# Designing a minibinder against a DUF4873 protein

The target is a DUF4873 domain-containing protein from Streptomonospora litoralis.

Target sequence: MSGMGDGEEEYRGPATLVAGGVEASVEAHLAGHFDPLVGAYRWVGRVSPDPAADAAYAAGDTAVVLRTPEGHEGEGRLAEANVWGGYRVVGTGTPPFAVPHVVPGED

Starting binder sequence: SNARDERILERFIRLFERFKIPNGLRFIRRLRRKGYSPRDIIEILKYEREKYDYVPPDMAREIDEIFDAFDQ

The predicted pose of the binder on its target:
């Protein structure tokens, strides 16, 4: 748990990654919090290796959508390639997982 | 030793080639160009491995074998 306390959320489990127009089944570890300096919810995480993400990243097409089984969707980008495969994903705004209560400043 | 560390790093290179992980090959190449020693590169790989849970099981087993050899 960060020193920020309440408002931090985490998701571990299966997800659908849309990269380069291709849907891929991945495993994801995501976390987020409201960032008062930005005035918006921020989320970051990792997704498991997948050829679709590899192809999209290599082409410079880093915009992605991440969807979890309950139907939450978040727009993000492939921010950093992991040496072991897979990618760090980051996003601002609606996260691809449930946020149990309203976060100030989020529209 | 440097020679032993070089042999361990070569095992990781062959692993990345076999499992078709271009990210790993590019990473090692970049760090070599920046002057990192084989030992430093292997330690960085270990640090990144401990933070990353999504390596396929058969690849993970081989990675563990290489780190076991490194750690003696």
């Amino acid at each position: 748990m960060s020193g920020m306390g309440d408002g931090e959320e985490e998701y571990r489990g299966p997800a659908t990654l849309v990269a380069g127009g291709v849907e891929a089944s991945v495993e994801a570890h995501l976390a987020g919090h409201f960032d008062p300096l930005v005035g918006a919810y921020r989320w970051v995480g990792r997704v498991s290796p997948d050829p679709a993400a590899d192809a999209a990243y290599a082409a410079g097409d880093t915009a992605v959508v991440l969807r979890t089984p309950e139907g939450h969707e978040g727009e993000g980008r492939l921010a950093e390639a992991n040496v072991w495969g897979g990618y760090r994903v980051v996003g601002t705004g609606t996260p691809p997982f449930a946020v149990p209560h309203v976060v100030p400043g989020e529209d | 030793s440097n020679a032993r560390d070089e042999r361990i790093l070569e095992r990781f290179i062959r692993l990345f080639e076999r499992f078709k992980i271009p990210n790993g090959l590019r990473f090692i190449r970049r760090l070599r160009r920046k002057g990192y020693s084989p030992r430093d590169i292997i330690e960085i790989l270990k640090y990144e491995r401990e933070k990353y849970d999504y390596v396929p099981p058969d690849m993970a087993r081989e990675i563990d074998e290489i780190f076991d050899a490194f750690d003696q």

All structures and binding changes described here were predicted by computer, not measured in the lab.

## The binder's contacts with target Trp84

The first variant was I21V/L45Y. Binder Ile21, in a loop, lay against target Trp84, while Leu45 in helix 3 touched target Val83 and Trp84 and hydrogen-bonded to the latter through its backbone. Modelled in complex with the target, the variant was seemingly a much weaker binder. No reliable placement emerged. Shrinking one side chain and enlarging another may have distorted the pocket around the tryptophan.

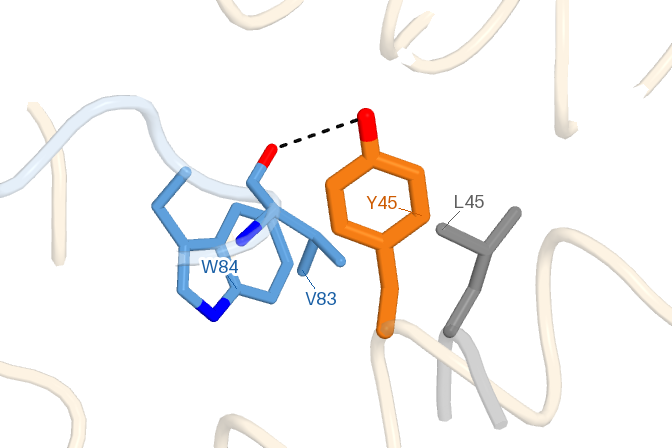
The L45Y site beside target Val83 and Trp84, with the old side chain in gray, the new one in orange and target residues in blue. Here and below, any dashes link polar atoms that lie close in one sampled model; the text counts only contacts that most of the models share.

Starting again from the original baseline, I21N/E48L/I63Q replaced two binder isoleucines touching target Trp84, along with helix 3's Glu48, which rested on target Val83. With these mutations, the complex was predicted to be far less stable. Its arrangement was uncertain, but polar amides are plausibly poor substitutes for hydrocarbon around an indole ring.

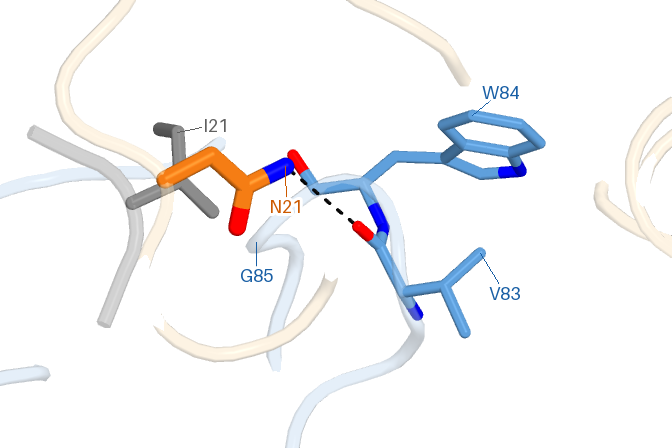
I21N with target Val83, Trp84 and Gly85.

In N23L/F27V/F67I, binder Asn23 and Phe27 of helix 2 had both touched target Val83, with Asn23 also hydrogen-bonding to the backbone of target Asn82. Phe67 in helix 4 had met Trp84. The binder was now expected to bind less readily. It found no convincing position, perhaps because leucine cannot make that side-chain hydrogen bond, or because two aromatic rings had gone.

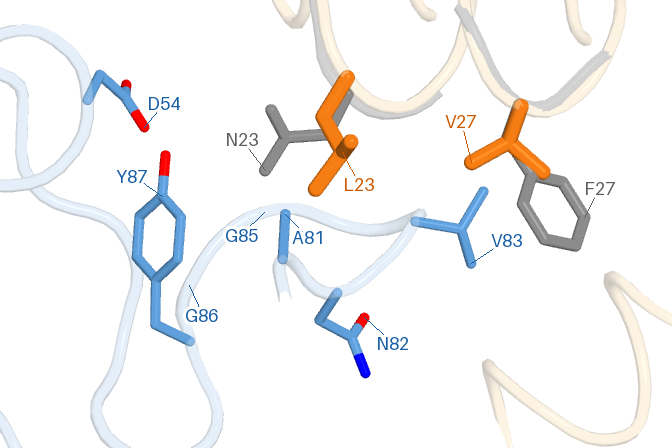
N23L and F27V laid onto the earlier design's pose, near target Ala81, Asn82 and Val83.

F16E/Y54Q changed binder Phe16, a helix 1 contact for target Trp84, and the loop residue Tyr54, which covered target Glu27, Ala28, His29 and Ser48 and hydrogen-bonded to the backbone of Ala28 and His29. The modelled variant appeared to bind much more weakly. Without a trustworthy complex, one can only infer that a charge beside Trp84, or a flexible glutamine replacing a ring, was costly.

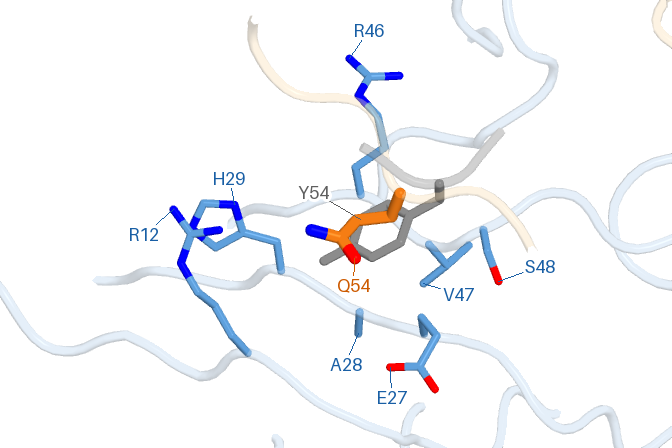
Y54Q with target Glu27, Ala28, His29 and Ser48.

F16D/R49I altered two binder neighbours of target Trp84: Phe16 again, and Arg49 in helix 3. The predicted complex was far less stable, and its geometry could not be settled. Aspartate may have posed the same problem as glutamate, since burying a carboxylate means stripping away its water, although losing the arginine could also have mattered.

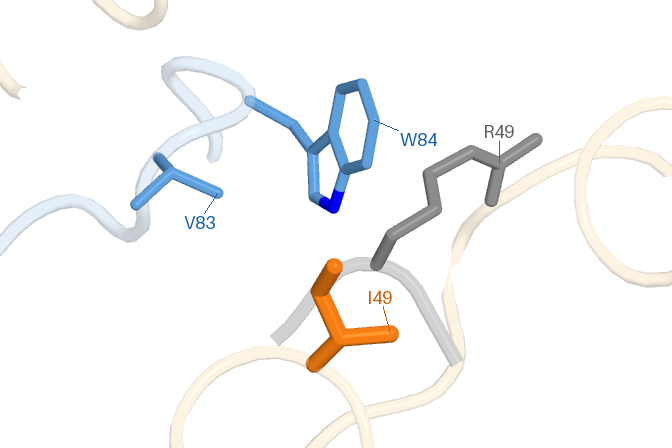
R49I beside target Val83 and Trp84.

## The loop between helices 3 and 4

Y52H/Y54P/M59Y involved two binder loop tyrosines and a helix 4 methionine that only grazed target Trp84. Tyr52 had touched target Arg46, Asn82, Trp84 and Gly85 and hydrogen-bonded to the backbone of Val47 and Gly85, while Tyr54 covered the patch around His29. Carrying these mutations, the binder was predicted to bind far more readily, and it became the baseline.

His52 made a backbone hydrogen bond to target His29, and Pro54 settled against target Glu27, His29, Arg46, Val47 and Ser48. Tyr59 reached target Pro49 and Trp84, hydrogen-bonding to the latter's backbone. Binder Asp53 traded its salt bridge with target Arg12 for one with Arg46, and Asn23 added a hydrogen bond to the backbone of target Ala81. Proline may have stiffened the loop in a useful shape, but the three mutations share the credit.

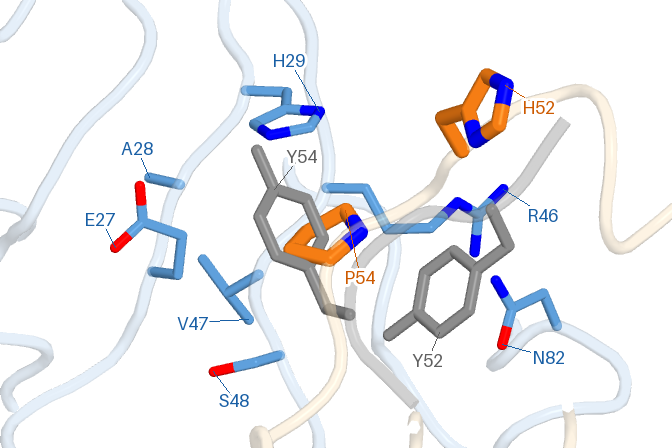
Y54P and Y52H with target Glu27, His29, Arg46, Val47 and Ser48.

N23D/P54H/I63V replaced binder Asn23, now bonded to the backbone of target Ala81 and Asn82, together with Pro54 on the target's strands and Ile63 against Trp84. In the model, this was seemingly a much weaker binder. No dependable complex was found. Loss of a hydrogen-bond donor, a looser loop and thinner packing were all possible causes.

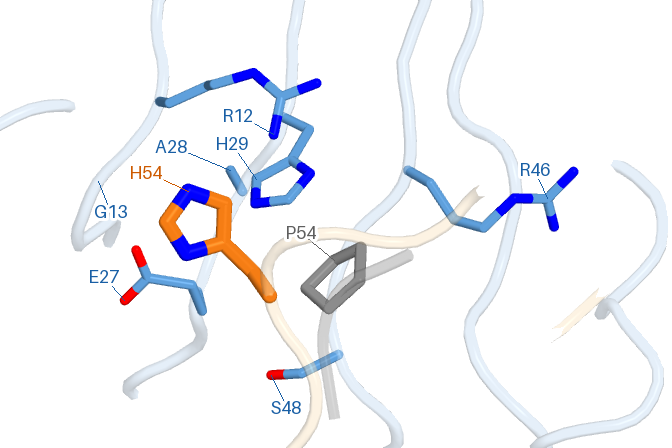
P54H laid onto the earlier design's pose, near target Glu27, His29, Arg46 and Ser48.

## Around target residues 81 to 84

F12Y/E48D/F67L changed three binder residues touching target Trp84, of which Glu48 also contacted Val83. The resulting complex was computed to be far less stable. Tyr12 still met the tryptophan, but Leu67 lost steady contact, and Asp48 exchanged its packing for a hydrogen bond to Trp84. That bond apparently did not compensate for reduced nonpolar cover. Even a charged residue such as glutamate can contribute packing through its carbon chain.

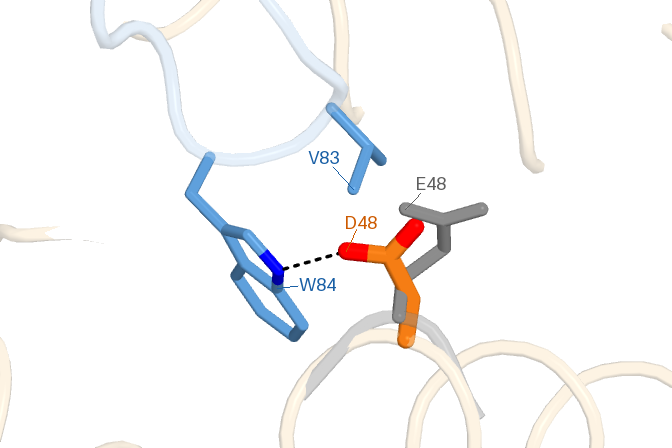
E48D beside target Val83 and Trp84.

N23D/Y47F paired a change at binder Asn23, the partner of target Ala81 and Asn82, with one at helix 3's Tyr47, which had no lasting target contact. So modified, the binder was expected to bind less readily. Phe47 stayed out of the interface, while Asp23 touched Ala81 but lost the hydrogen bonds. This made position 23 the likelier cause: asparagine's amide can donate to backbone carbonyls, whereas a charged aspartate cannot.

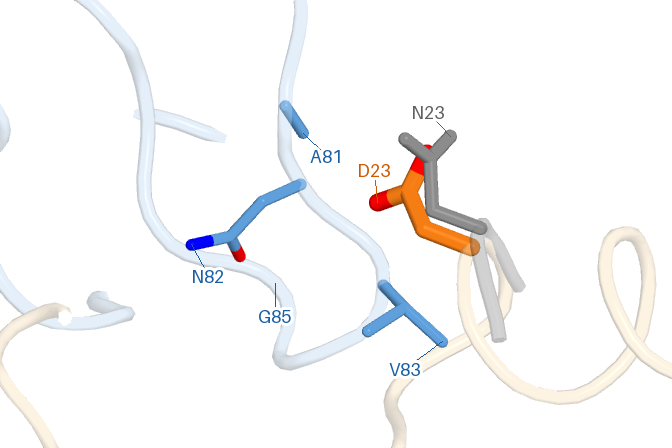
N23D with target Ala81, Asn82 and Val83.

In F12L/L45M, binder Phe12 of helix 1 had touched target Trp84, and Leu45 had touched both Val83 and Trp84. The modelled variant seemed a far weaker binder. Met45 kept both contacts, but Leu12 no longer reached the target consistently. Such modest contact changes did not readily explain so large a drop, though the binder's own core packing may have suffered.

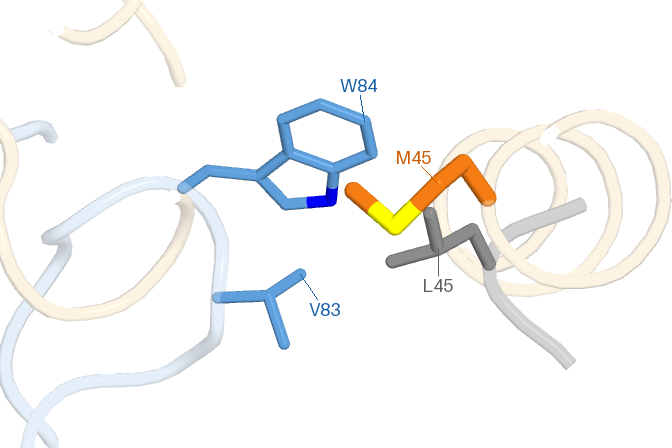
L45M beside target Val83 and Trp84.

E48R/D53E targeted binder Glu48, against target Val83 and Trp84, and Asp53, which formed the salt bridge to target Arg46 and a hydrogen bond to Asn82. With both mutations, the predicted complex was much less stable. The binder shifted: Arg48 retained only Val83, Glu53 merely touched Asn82, and Pro54 left target Glu27 and His29. New contacts, including binder Asn23 with target Tyr87, evidently did not make up the loss. Keeping a negative charge at 53 was not enough to keep the salt bridge in this variant.

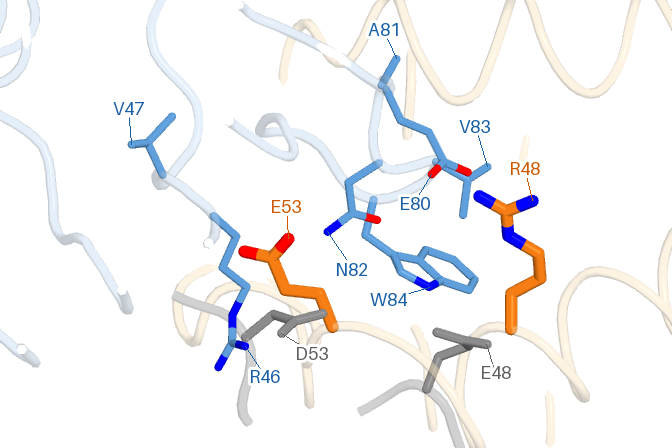
D53E and E48R with target Arg46, Asn82, Val83 and Trp84.

L15F/V55I enlarged binder Leu15, a helix 1 residue without steady target contact, and the loop residue Val55, which lay against target Trp84. The binder was now predicted to bind more readily, and both mutations joined the baseline. Ile55 kept the Trp84 contact and Phe15 remained away from the target. Meanwhile, binder Phe12 lost Trp84, Leu45 lost Val83, and Tyr59 lost its hydrogen bond. The contacts therefore did not explain the gain, although a snugger pocket or a firmer core could have.

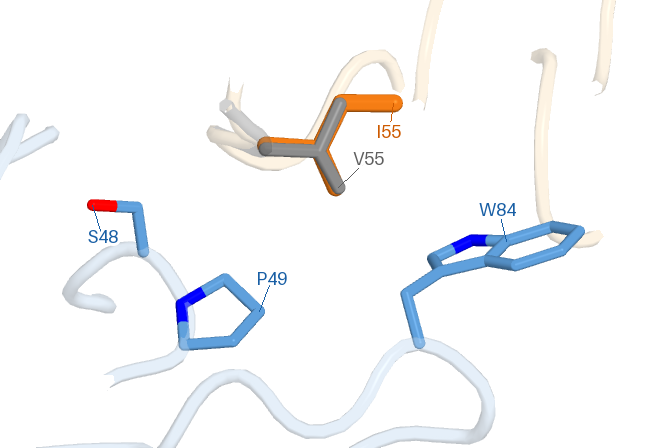
V55I with target Ser48, Pro49 and Trp84.

## Binder position 54 and the target's strands

P22K/P54F/I63L replaced binder Pro22, which had no regular target contact, Pro54 on its patch between target Glu27 and Ser48, and Ile63 beside Trp84. Modelled with the target, the variant looked like a much weaker binder. Lys22 stayed clear and Leu63 still touched Trp84. Phe54 gained target Ala28 but lost Arg46 and Val47, much like the original tyrosine. A large ring may fit this spot less well, though removing two prolines could also have loosened the binder.

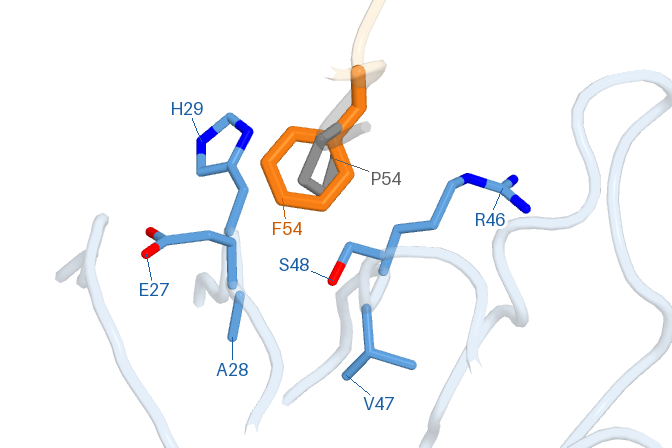
P54F with target Glu27, Ala28, His29, Arg46, Val47 and Ser48.

R18K/I42L/P54D combined conservative changes at binder Arg18 and Ile42, neither in steady contact with the target, with another replacement of Pro54. The complex was expected to be far less stable. Lys18 and Leu42 remained outside the interface. Asp54 formed a salt bridge with target Arg46 but gave up proline's broad packing, and binder Asp53 lost its packing on Arg46 and its bond to Asn82. Despite new hydrogen bonds from binder Glu48 and His52, shape seemed to matter more here than added charge.

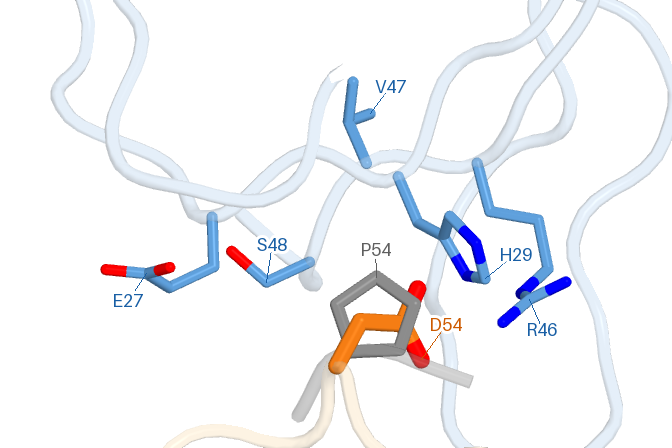
P54D with target Glu27, His29, Arg46, Val47 and Ser48.

F16I/F27W/P54N changed binder Phe16 against target Trp84, Phe27 against Val83, and Pro54 against the strands. With this set, the binder was predicted to bind much less readily. No credible arrangement emerged to separate the effects, but tryptophan may have crowded Val83 while the other two mutations weakened packing.

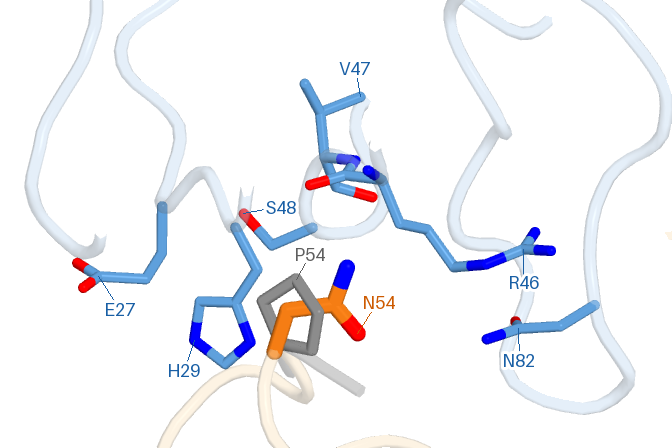
P54N laid onto the earlier design's pose, near target Glu27, His29 and Arg46.

## The contacts from helices 2 and 4

N23Q/G24H/F27L altered the helix 2 face. Binder Asn23 had bonded to the backbone of target Ala81 and Asn82, Gly24 had made a backbone-to-backbone hydrogen bond with Val83, and both Asn23 and Phe27 had leaned on that valine. The modelled variant was seemingly a far weaker binder, with no well-defined position. Glycine allows two backbones to approach closely, so histidine may simply have been in the way.

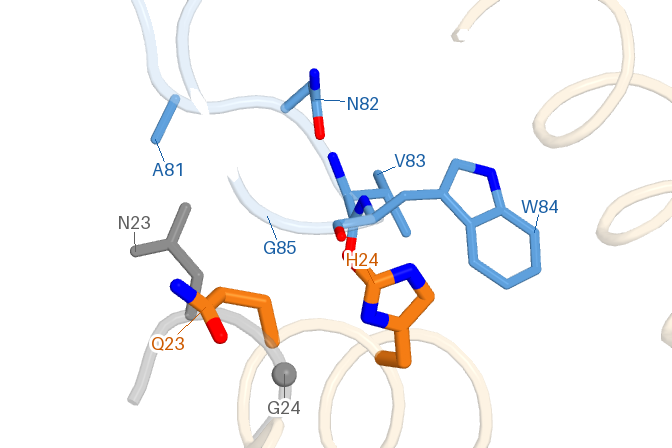
G24H and N23Q with target Ala81, Asn82, Val83 and Trp84.

P54A/Y59E removed binder Pro54 from the strand patch and Tyr59 from its contact with target Pro49. The complex was predicted to be much less stable, and its structure remained uncertain. Alanine lacks proline's backbone restraint, and glutamate lacks the flat aromatic face that often pairs well with a proline ring. Either loss could have contributed.

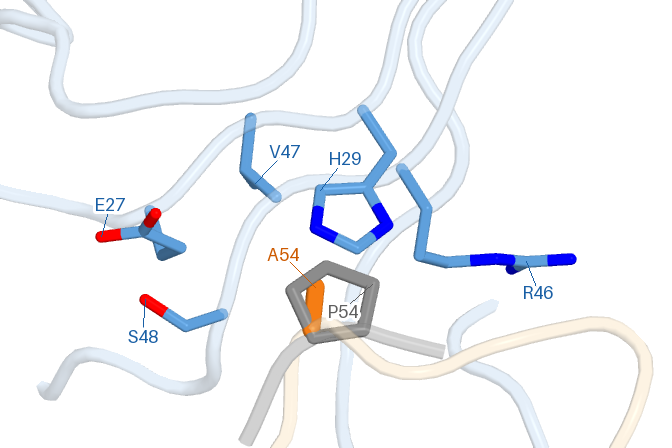
P54A with target Glu27, His29, Arg46, Val47 and Ser48.

F16K/E48P/Y59R replaced binder Phe16 against target Trp84, Glu48 against Val83 and Trp84, and Tyr59 against Pro49. This binder was expected to bind far less readily, and it could not be placed with confidence. Two aromatic contacts had become charged residues, and proline may have disrupted helix 3.

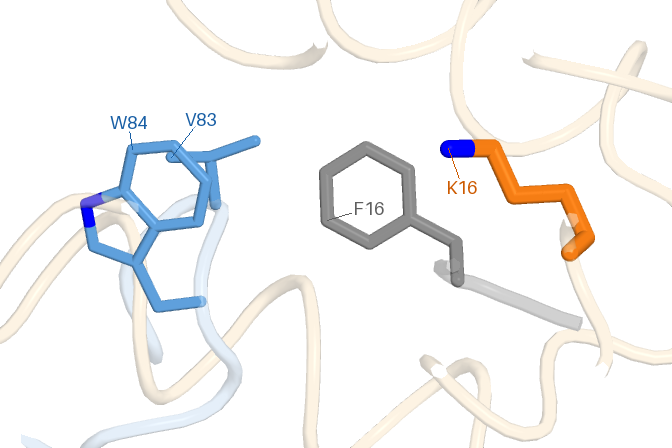
F16K laid onto the earlier design's pose, beside target Val83 and Trp84.

## The interface as a whole

The best design carried L15F/Y52H/Y54P/V55I/M59Y. It was predicted to bind far better than the starting design, with a confidently modelled interface.

Final binder sequence: SNARDERILERFIRFFERFKIPNGLRFIRRLRRKGYSPRDIIEILKYEREKHDPIPPDYAREIDEIFDAFDQ

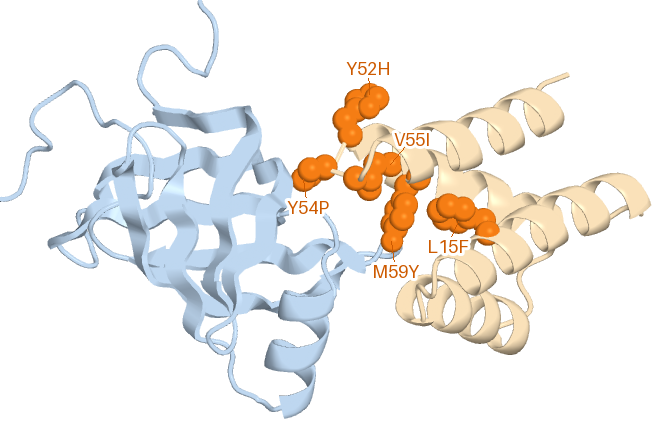
The final complex, with the target in pale blue, the binder in pale orange and side chains that differ from the start as orange spheres.

Because every variant combined mutations, the preferences at single positions are inferences. The predictions favor a largely nonpolar pocket for target Trp84, built from binder Phe16, Ile21, Ile55 and Ile63 and the carbon chain of Glu48. Target Val83 is covered by binder Phe27 and Glu48. Alongside it, the favored arrangement has an amide at binder position 23 bonding to the backbone of target Ala81 and Asn82, and a glycine at 24 leaving room for the backbone bond to Val83.

On the target's strands, the predictions favor a compact, rigid binder loop. His52 bonds through its backbone to target His29, the short acidic Asp53 pairs with target Arg46, and Pro54 fits against Glu27, His29 and Arg46 through Ser48. Binder Pro56 and the aromatic Tyr59 extend the interface over target Pro49.

The predictions argue against polar or charged replacements for the hydrophobic residues around target Trp84, loss of the hydrogen-bond donor at binder position 23, bulk at 24, and any tested replacement of Pro54. Even conservative swaps often appeared in much poorer variants, so close fit seems to count for more with this target than an extra hydrogen bond or salt bridge.